# Tuning an antibody against a helix-turn-helix protein

A phenylalanine in a loop between helices marks this site, offering an antibody both a ring to pack against and a backbone to hydrogen-bond with. It belongs to the target, a helix-turn-helix conjugative transposon-like domain-containing protein from Bacillota.

Target: MKMEFEELLFRAKADDKQAVEQIIEMYRPLVIKNALVNGVFDEDLYQELMVEVVKCIQYFEKLE

Starting antibody Fv: VH: EVQLVQSGAEVKKPGSSVKVSCKASGGIFSYSAFSWVRQAPGQGLEWMGVILLLFGSTNYAQKFQGRVTITADESTSTAYMELSSLRSEDTAVYYCARDFAFFYAIHSWGQGTLVTVSS VL: NFMLTQPHSVSESPGKTVTISCTRSSGSIGTQSLQWYQQRPGSAPTTVIYEGDLRPSGVPDRFSGSIDSSSNSASLTISGLKTEDEADYYCQSDSIAERVTVFGGGTKLTVL

Here is the predicted structure of the unmutated complex.
Amino acid sequence: MKMEFEELLFRAKADDKQAVEQIIEMYRPLVIKNALVNGVFDEDLYQELMVEVVKCIQYFEKLE
Amino acid sequence: EVQLVQSGAEVKKPGSSVKVSCKASGGIFSYSAFSWVRQAPGQGLEWMGVILLLFGSTNYAQKFQGRVTITADESTSTAYMELSSLRSEDTAVYYCARDFAFFYAIHSWGQGTLVTVSS
Amino acid sequence: NFMLTQPHSVSESPGKTVTISCTRSSGSIGTQSLQWYQQRPGSAPTTVIYEGDLRPSGVPDRFSGSIDSSSNSASLTISGLKTEDEADYYCQSDSIAERVTVFGGGTKLTVL
Repeated sequence: MKMEFEELLFRAKADDKQAVEQIIEMYRPLVIKNALVNGVFDEDLYQELMVEVVKCIQYFEKLE
Repeated sequence: EVQLVQSGAEVKKPGSSVKVSCKASGGIFSYSAFSWVRQAPGQGLEWMGVILLLFGSTNYAQKFQGRVTITADESTSTAYMELSSLRSEDTAVYYCARDFAFFYAIHSWGQGTLVTVSS
Repeated sequence: NFMLTQPHSVSESPGKTVTISCTRSSGSIGTQSLQWYQQRPGSAPTTVIYEGDLRPSGVPDRFSGSIDSSSNSASLTISGLKTEDEADYYCQSDSIAERVTVFGGGTKLTVL
């Protein structure tokens, strides 16, 4: 699981679009949860959070 | 705020093609998905297809496969839908619709473009 | 692919509550995305419910959504009906595996 996720991140950073999609789907429930403001779904916050997920993939650095 | 502005109404002859544009403002264009949905007079909403810009992919409803082409131009923040071999039953209002970055839910709809196909 | 079935029309008096159903023919509705759209005459649709039950800002709290896994259906409930709620309502769901989207046939809500 941990190695599989790191490999997925590595592929996504290398612009593997299927890997990017898988990571986005893994985080979608968390993003939805964090886009609720007082029980109301904040569409703009959802979009901002998803953009941050994509940015995190791009800035990921594997420390060795 | 996300806004979608579509090209104006068109009158077309059977056998011809139409290309409808959808200019997007707000949000990040390349993280968007754009669906095209049509509505014939007095009828319901009918999904035609989607372009997923982040993934560089398109998917079309089987009914329209081979007649519809959905494209996008990032430099002008514009999505396009082209429908070929037009018939009278293609008379409809054509909507562009934008998903929040990833394809699951439409949050913004264009104003619609009436395409009338008549001889 | 799958179908989403809605009643053709529903009607109710102002101040009352109406429920519009949406039944999915195949594949579990509870594992797929589901939205509700409102379309007033002459206007483009707008989204009133995301993901079965999430209400966006700007949509009154008298609009609510639910999923019933046992009947493989979704419901849109509108309480305290107002004349401005008179519209066509569509459910929408997808098949993630096939990357397609389907709309229900639509329900005309009349507020008498």

All structures and effects here come from computation, not from experiment. Numbering is sequential along each chain, and antibody residues are marked heavy-chain or light-chain. The starting design serves as the current lead until a trial improves on it.

## Trial 1: heavy-chain F55->L, light-chain S28->D

What follows from trading a ring for leucine and adding an acid? Predicted affinity is about the same, so neither mutation is kept. Heavy-chain L55 gives up target V20 and I24 but keeps E21 and gains packing and a backbone hydrogen bond with K17, perhaps an even exchange. Light-chain position 28 makes no lasting contact either way.

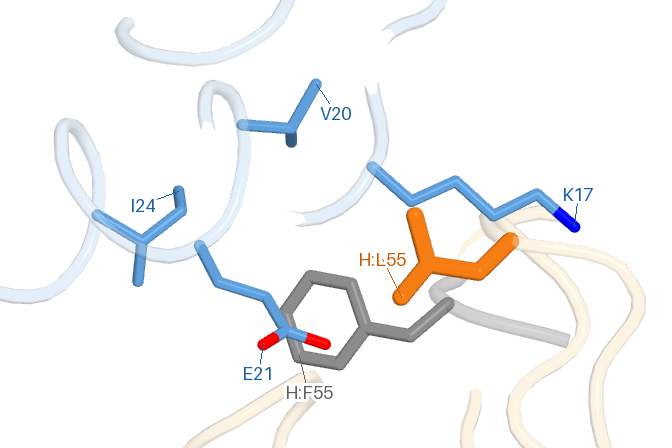
Heavy-chain F55->L near target K17, V20, E21 and I24, with the old side chain gray, the new one orange and target residues blue. Dashes in these pictures mark polar contacts in a single prediction; a bond that most other predictions lack is treated as absent in the text.

## Trial 2: light-chain R55->S and R99->K

How does replacing these arginines affect the design? Predicted binding hardly moves, and the current lead stays. Light-chain position 55 bonds to target F41 through its backbone, which serine also supplies. Light-chain K99 preserves the salt bridge to target E21.

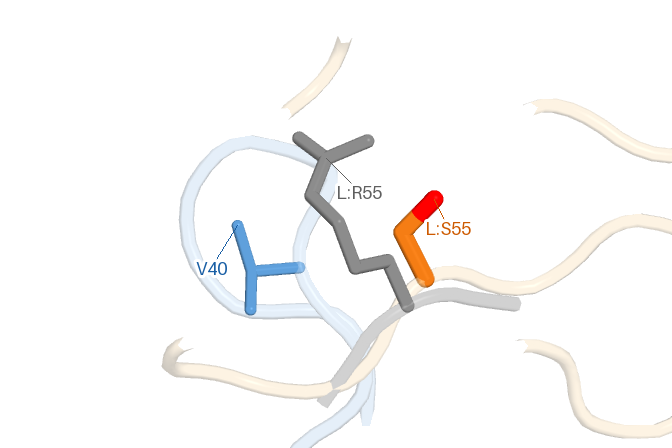
Light-chain R55->S near target V40.

## Trial 3: heavy-chain Y31->H and L54->M

What do a smaller ring and a flexible methionine bring? They bring a predicted loss and are dropped. Heavy-chain Y31 lay against target V51 and V54, and heavy-chain L54 against V54. The variant has no reliable modelled pose, so poorer coverage of these valines is only an inference.

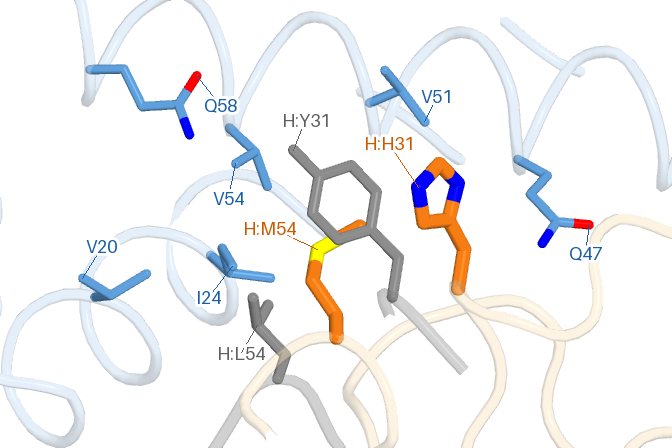
Heavy-chain Y31->H and L54->M near target V51 and V54.

## Trial 4: heavy-chain F100->K, light-chain L54->Y

What if one chain loses a ring and the other gains one? Predicted affinity holds level, and neither mutation is adopted. Heavy-chain K100 leaves target Y46 and forms a salt bridge with D44, while light-chain Y54 reaches beyond target F41 to I32 and L36. Light-chain Y50 loses its hold on target E43, possibly offsetting these additions.

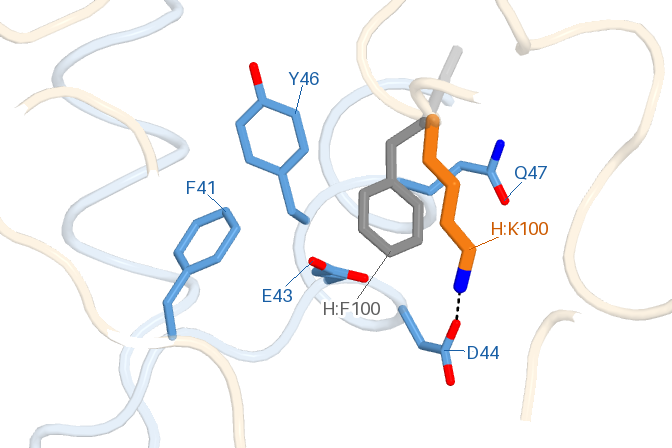
Heavy-chain F100->K near target E43, D44, Y46 and Q47.

## Trial 5: heavy-chain Y31->I, light-chain L54->W

How do different hydrophobic shapes fare? The variant is predicted to bind worse and is set aside. The original residues met the target valines and F41, respectively. Without a dependable pose, the effect of losing tyrosine cannot be told from that of tryptophan's bulk.

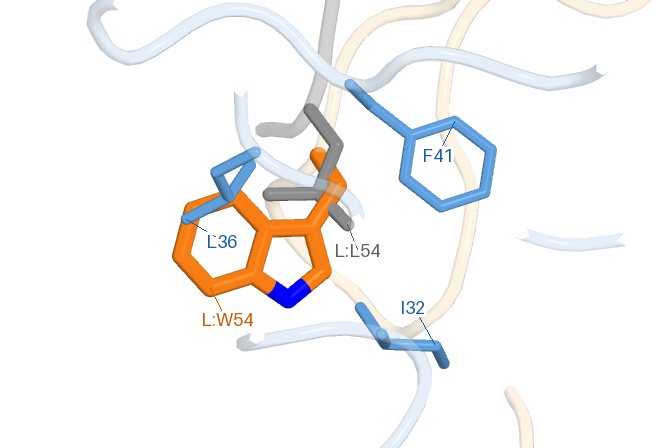
Light-chain L54->W near target I32, L36 and F41.

## Trial 6: light-chain Q32->H and A97->E

What comes of introducing histidine and glutamate? Predicted affinity increases, and this becomes the current lead. Neither position touches the target steadily, before or after. Heavy-chain F100 gains target M50, V51 and V54, while heavy-chain F55 and F102 lose target I24 and M50, respectively. The effect may be indirect, since the contacts give no clear explanation.

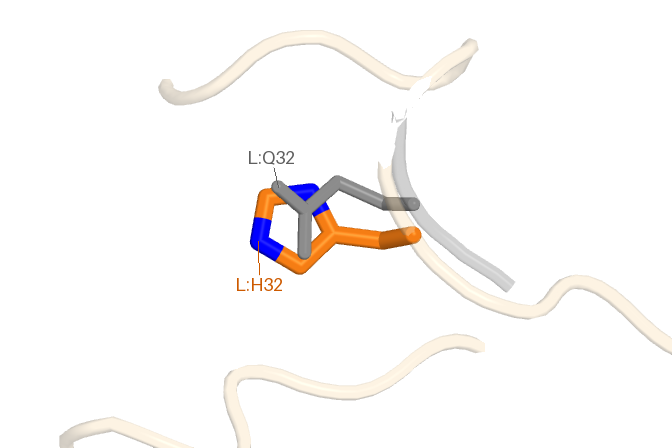
Light-chain Q32->H, with no target residue close enough to draw.

## Trial 7: heavy-chain I28->T, light-chain L34->V

What happens when both side chains shrink? The result is a large predicted loss, and the pair is discarded. Heavy-chain I28 rested on target V51, whereas light-chain L34 had no stable target contact. No trustworthy pose emerges, but threonine may suit the valine poorly, or the light-chain mutation may disturb the antibody's own packing.

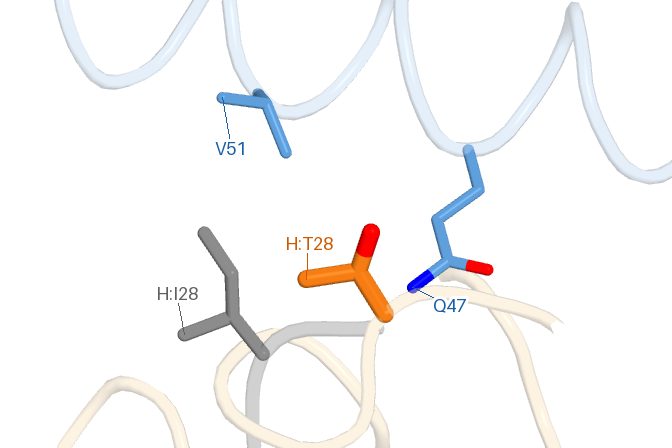
Heavy-chain I28->T near target Q47 and V51.

## Trial 8: heavy-chain L54->M and H107->A

How does methionine fare when paired with an alanine? Predicted affinity is lower, so the current lead stands. Heavy-chain M54 still meets target V54, though the backbone bond to K17 passes to heavy-chain F55. Heavy-chain H107 lay against target F41 and Y46, while alanine only grazes E43. Losing that aromatic packing is a plausible cause.

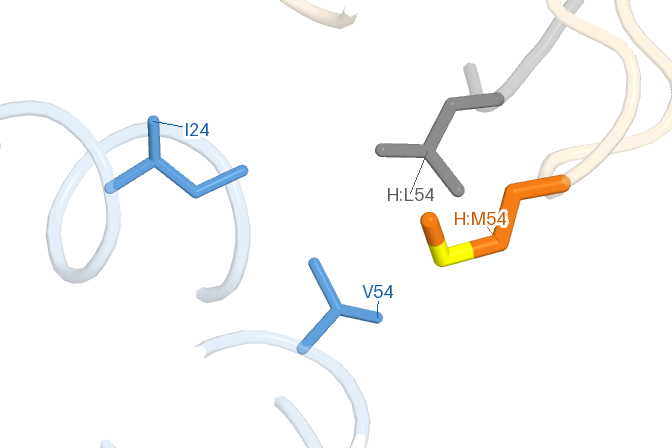
Heavy-chain L54->M near target I24 and V54.

## Trial 9: heavy-chain F102->V, light-chain T31->D

What do a compact valine and an aspartate change? They yield a predicted gain, and both carry forward. Heavy-chain V102 keeps target E21 but gives up packing on I24, and light-chain position 31 still lacks a steady contact. Heavy-chain Y31 gains a hydrogen bond to target Q58 as heavy-chain L54 loses its bond to target K17. The interface may settle differently, but neither mutation can be credited alone.

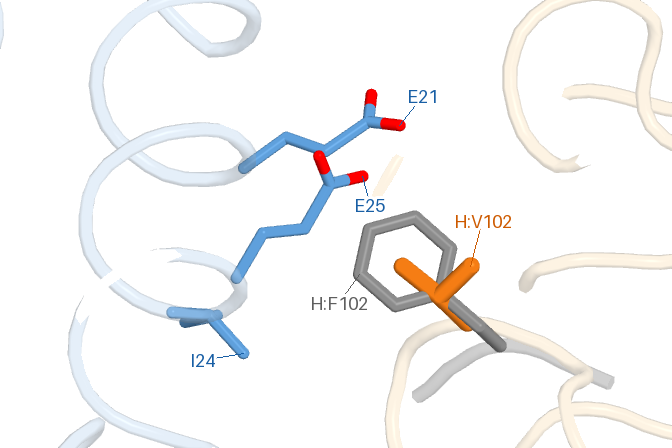
Heavy-chain F102->V near target E21, I24 and E25.

## Trial 10: heavy-chain L54->F and Y104->T

What if one loop gains a ring as another loses one? Predicted affinity decreases sharply, and both mutations are rejected. Heavy-chain F54 keeps target V54 and adds Q58, while heavy-chain T104 touches target R28 as tyrosine did. The contacts do not explain the drop, although threonine offers arginine much less surface.

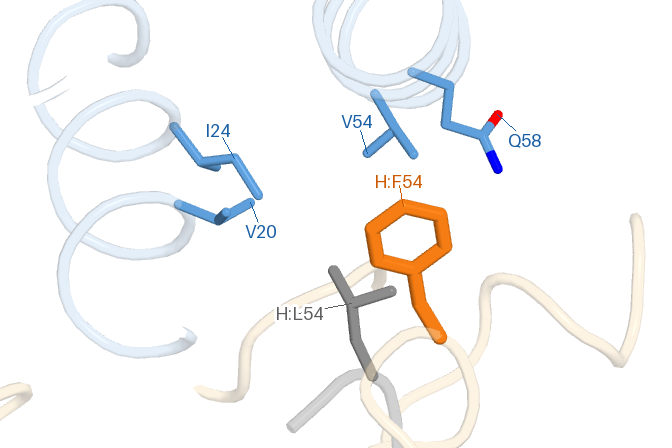
Heavy-chain L54->F near target V54 and Q58.

## Trial 11: heavy-chain G27->A and F100->E

How does the design respond to an extra methyl and a negative charge? It is predicted to bind far worse, leaving the current lead in place. Heavy-chain G27 brushed target Q47, and heavy-chain F100 covered target M50, V51 and V54. The variant cannot be placed reliably. Since lysine was tolerated here in an earlier design, repulsion between glutamate and target E43 and D44 is plausible, though losing glycine's flexibility could also matter.

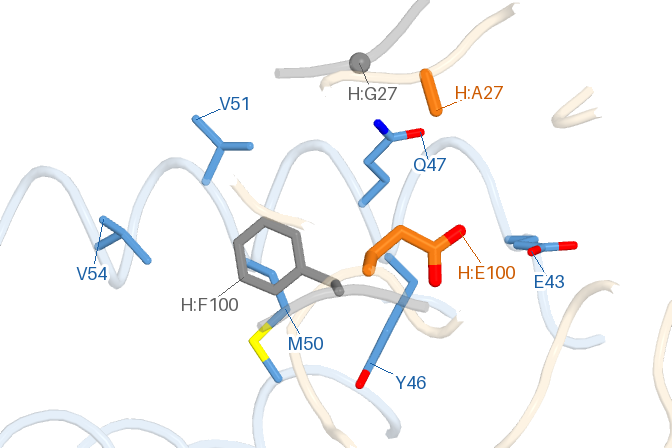
Heavy-chain F100->E and G27->A near target E43, Q47, M50 and V51.

## Trial 12: heavy-chain H107->R, light-chain R99->H

What does exchanging histidine and arginine do? Predicted affinity is essentially unchanged, and the swap is not kept. Heavy-chain R107 loses target F41 and approaches the like-charged R28, but packs and hydrogen-bonds with Y46. Light-chain H99 replaces the salt bridge to target E21 with a hydrogen bond and packing, which may compensate.

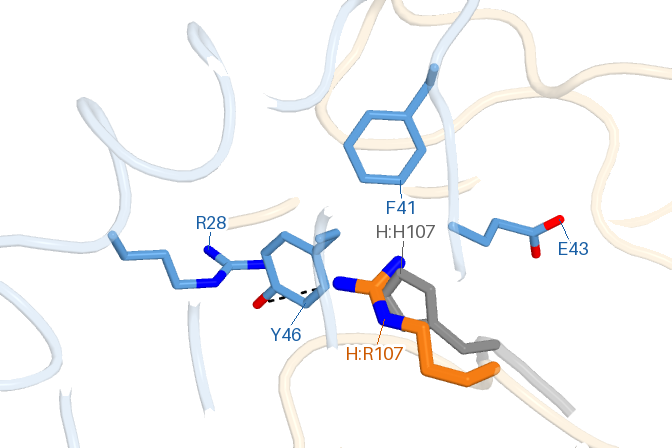
Heavy-chain H107->R near target R28, F41 and Y46.

## Trial 13: heavy-chain L54->I, light-chain S57->F

What follows from a shifted branch and a new ring? Predicted affinity is higher, and both mutations join the current lead. Light-chain F57 retains serine's backbone bond to target F41 and adds packing against V37, V40 and D42. Heavy-chain I54 only skims target I24 and V54, where leucine packed on V54. The added loop coverage is the likelier cause, though it is not tested alone.

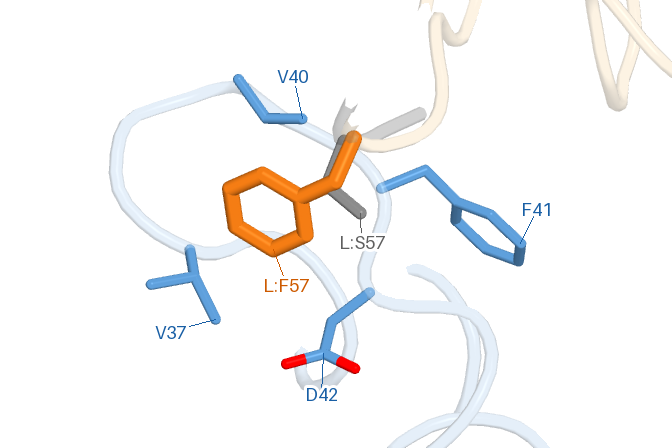
Light-chain S57->F near target V37, V40, F41 and D42.

## Trial 14: heavy-chain V102->F and H107->A

What if phenylalanine returns alongside an alanine? A large predicted loss follows, and neither mutation stays. Heavy-chain F102 presses on target I24 and V54, where valine had only light contacts, but heavy-chain A107 again abandons target F41 and Y46. Packing elsewhere on target I24, R28 and L36 also disappears, suggesting a wider disturbance.

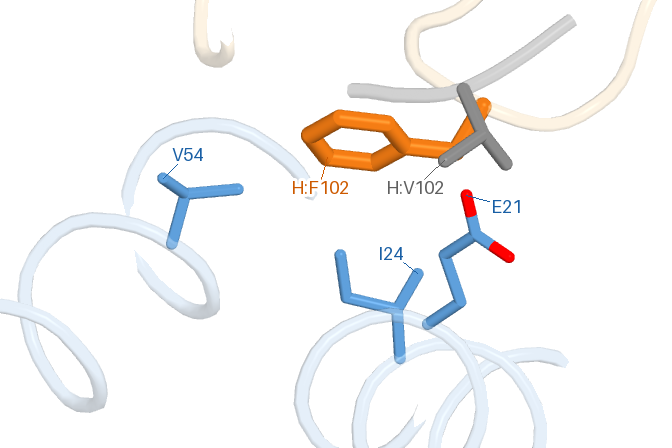
Heavy-chain V102->F near target E21, I24 and V54.

## Trial 15: heavy-chain Y31->N and F103->H

How do smaller, more polar residues serve here? Predicted affinity is far lower, and the current lead is retained. Heavy-chain Y31 covered target V51, V54 and K55, while heavy-chain F103 had no persistent target contact. No convincing pose results, so lost packing and an altered loop shape both remain possible.

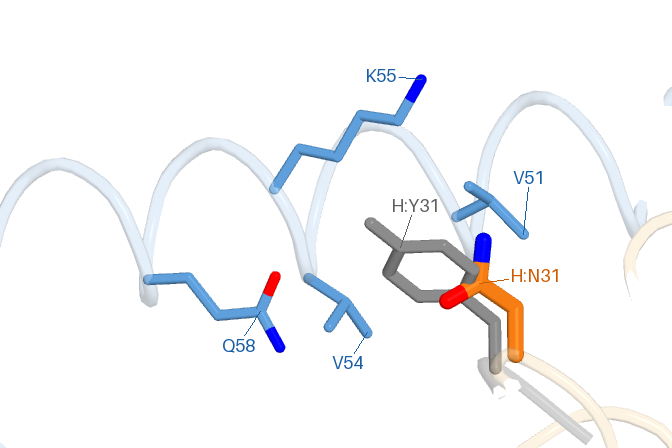
Heavy-chain Y31->N near target V51, V54, K55 and Q58.

## The resulting design

The best design comes from trial 13 and carries heavy-chain L54->I and F102->V with light-chain T31->D, Q32->H, S57->F and A97->E. It is predicted to bind far better than the start, with moderate confidence in the modelled interface.

Final design: VH: EVQLVQSGAEVKKPGSSVKVSCKASGGIFSYSAFSWVRQAPGQGLEWMGVILLIFGSTNYAQKFQGRVTITADESTSTAYMELSSLRSEDTAVYYCARDFAVFYAIHSWGQGTLVTVSS VL: NFMLTQPHSVSESPGKTVTISCTRSSGSIGDHSLQWYQQRPGSAPTTVIYEGDLRPFGVPDRFSGSIDSSSNSASLTISGLKTEDEADYYCQSDSIEERVTVFGGGTKLTVL

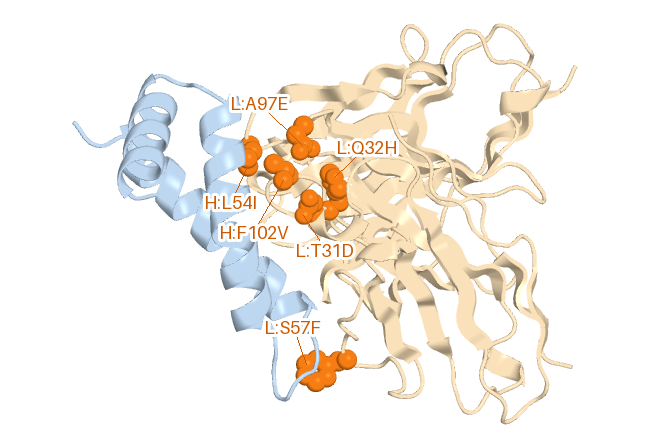
The whole final complex, with the target pale blue, the antibody pale orange and side chains that differ from the start as orange spheres.

## What this target wants

At the target's F41 loop, the predictions favor backbone hydrogen bonds from light-chain positions 55 and 57, an aromatic side chain at 57, and leucine or tyrosine at 54. Heavy-chain position 107 appears to need enough reach to meet target Y46, as histidine and arginine have.

Along the helices, they favor hydrophobic heavy-chain I28, aromatic heavy-chain Y31 over target V51 and V54, heavy-chain Y104 against target R28, and a compact residue at heavy-chain 102. Light-chain E51 pairs with target R28, and light-chain 99 suits a positive charge or hydrogen-bond donor facing target E21.

In the heavy chain, the predictions discourage replacing Y31, and placing threonine at 28 or 104, methionine or phenylalanine at 54, glutamate at 100 or alanine at 107. Because every mutation is tested in a pair, each of these preferences remains an inference.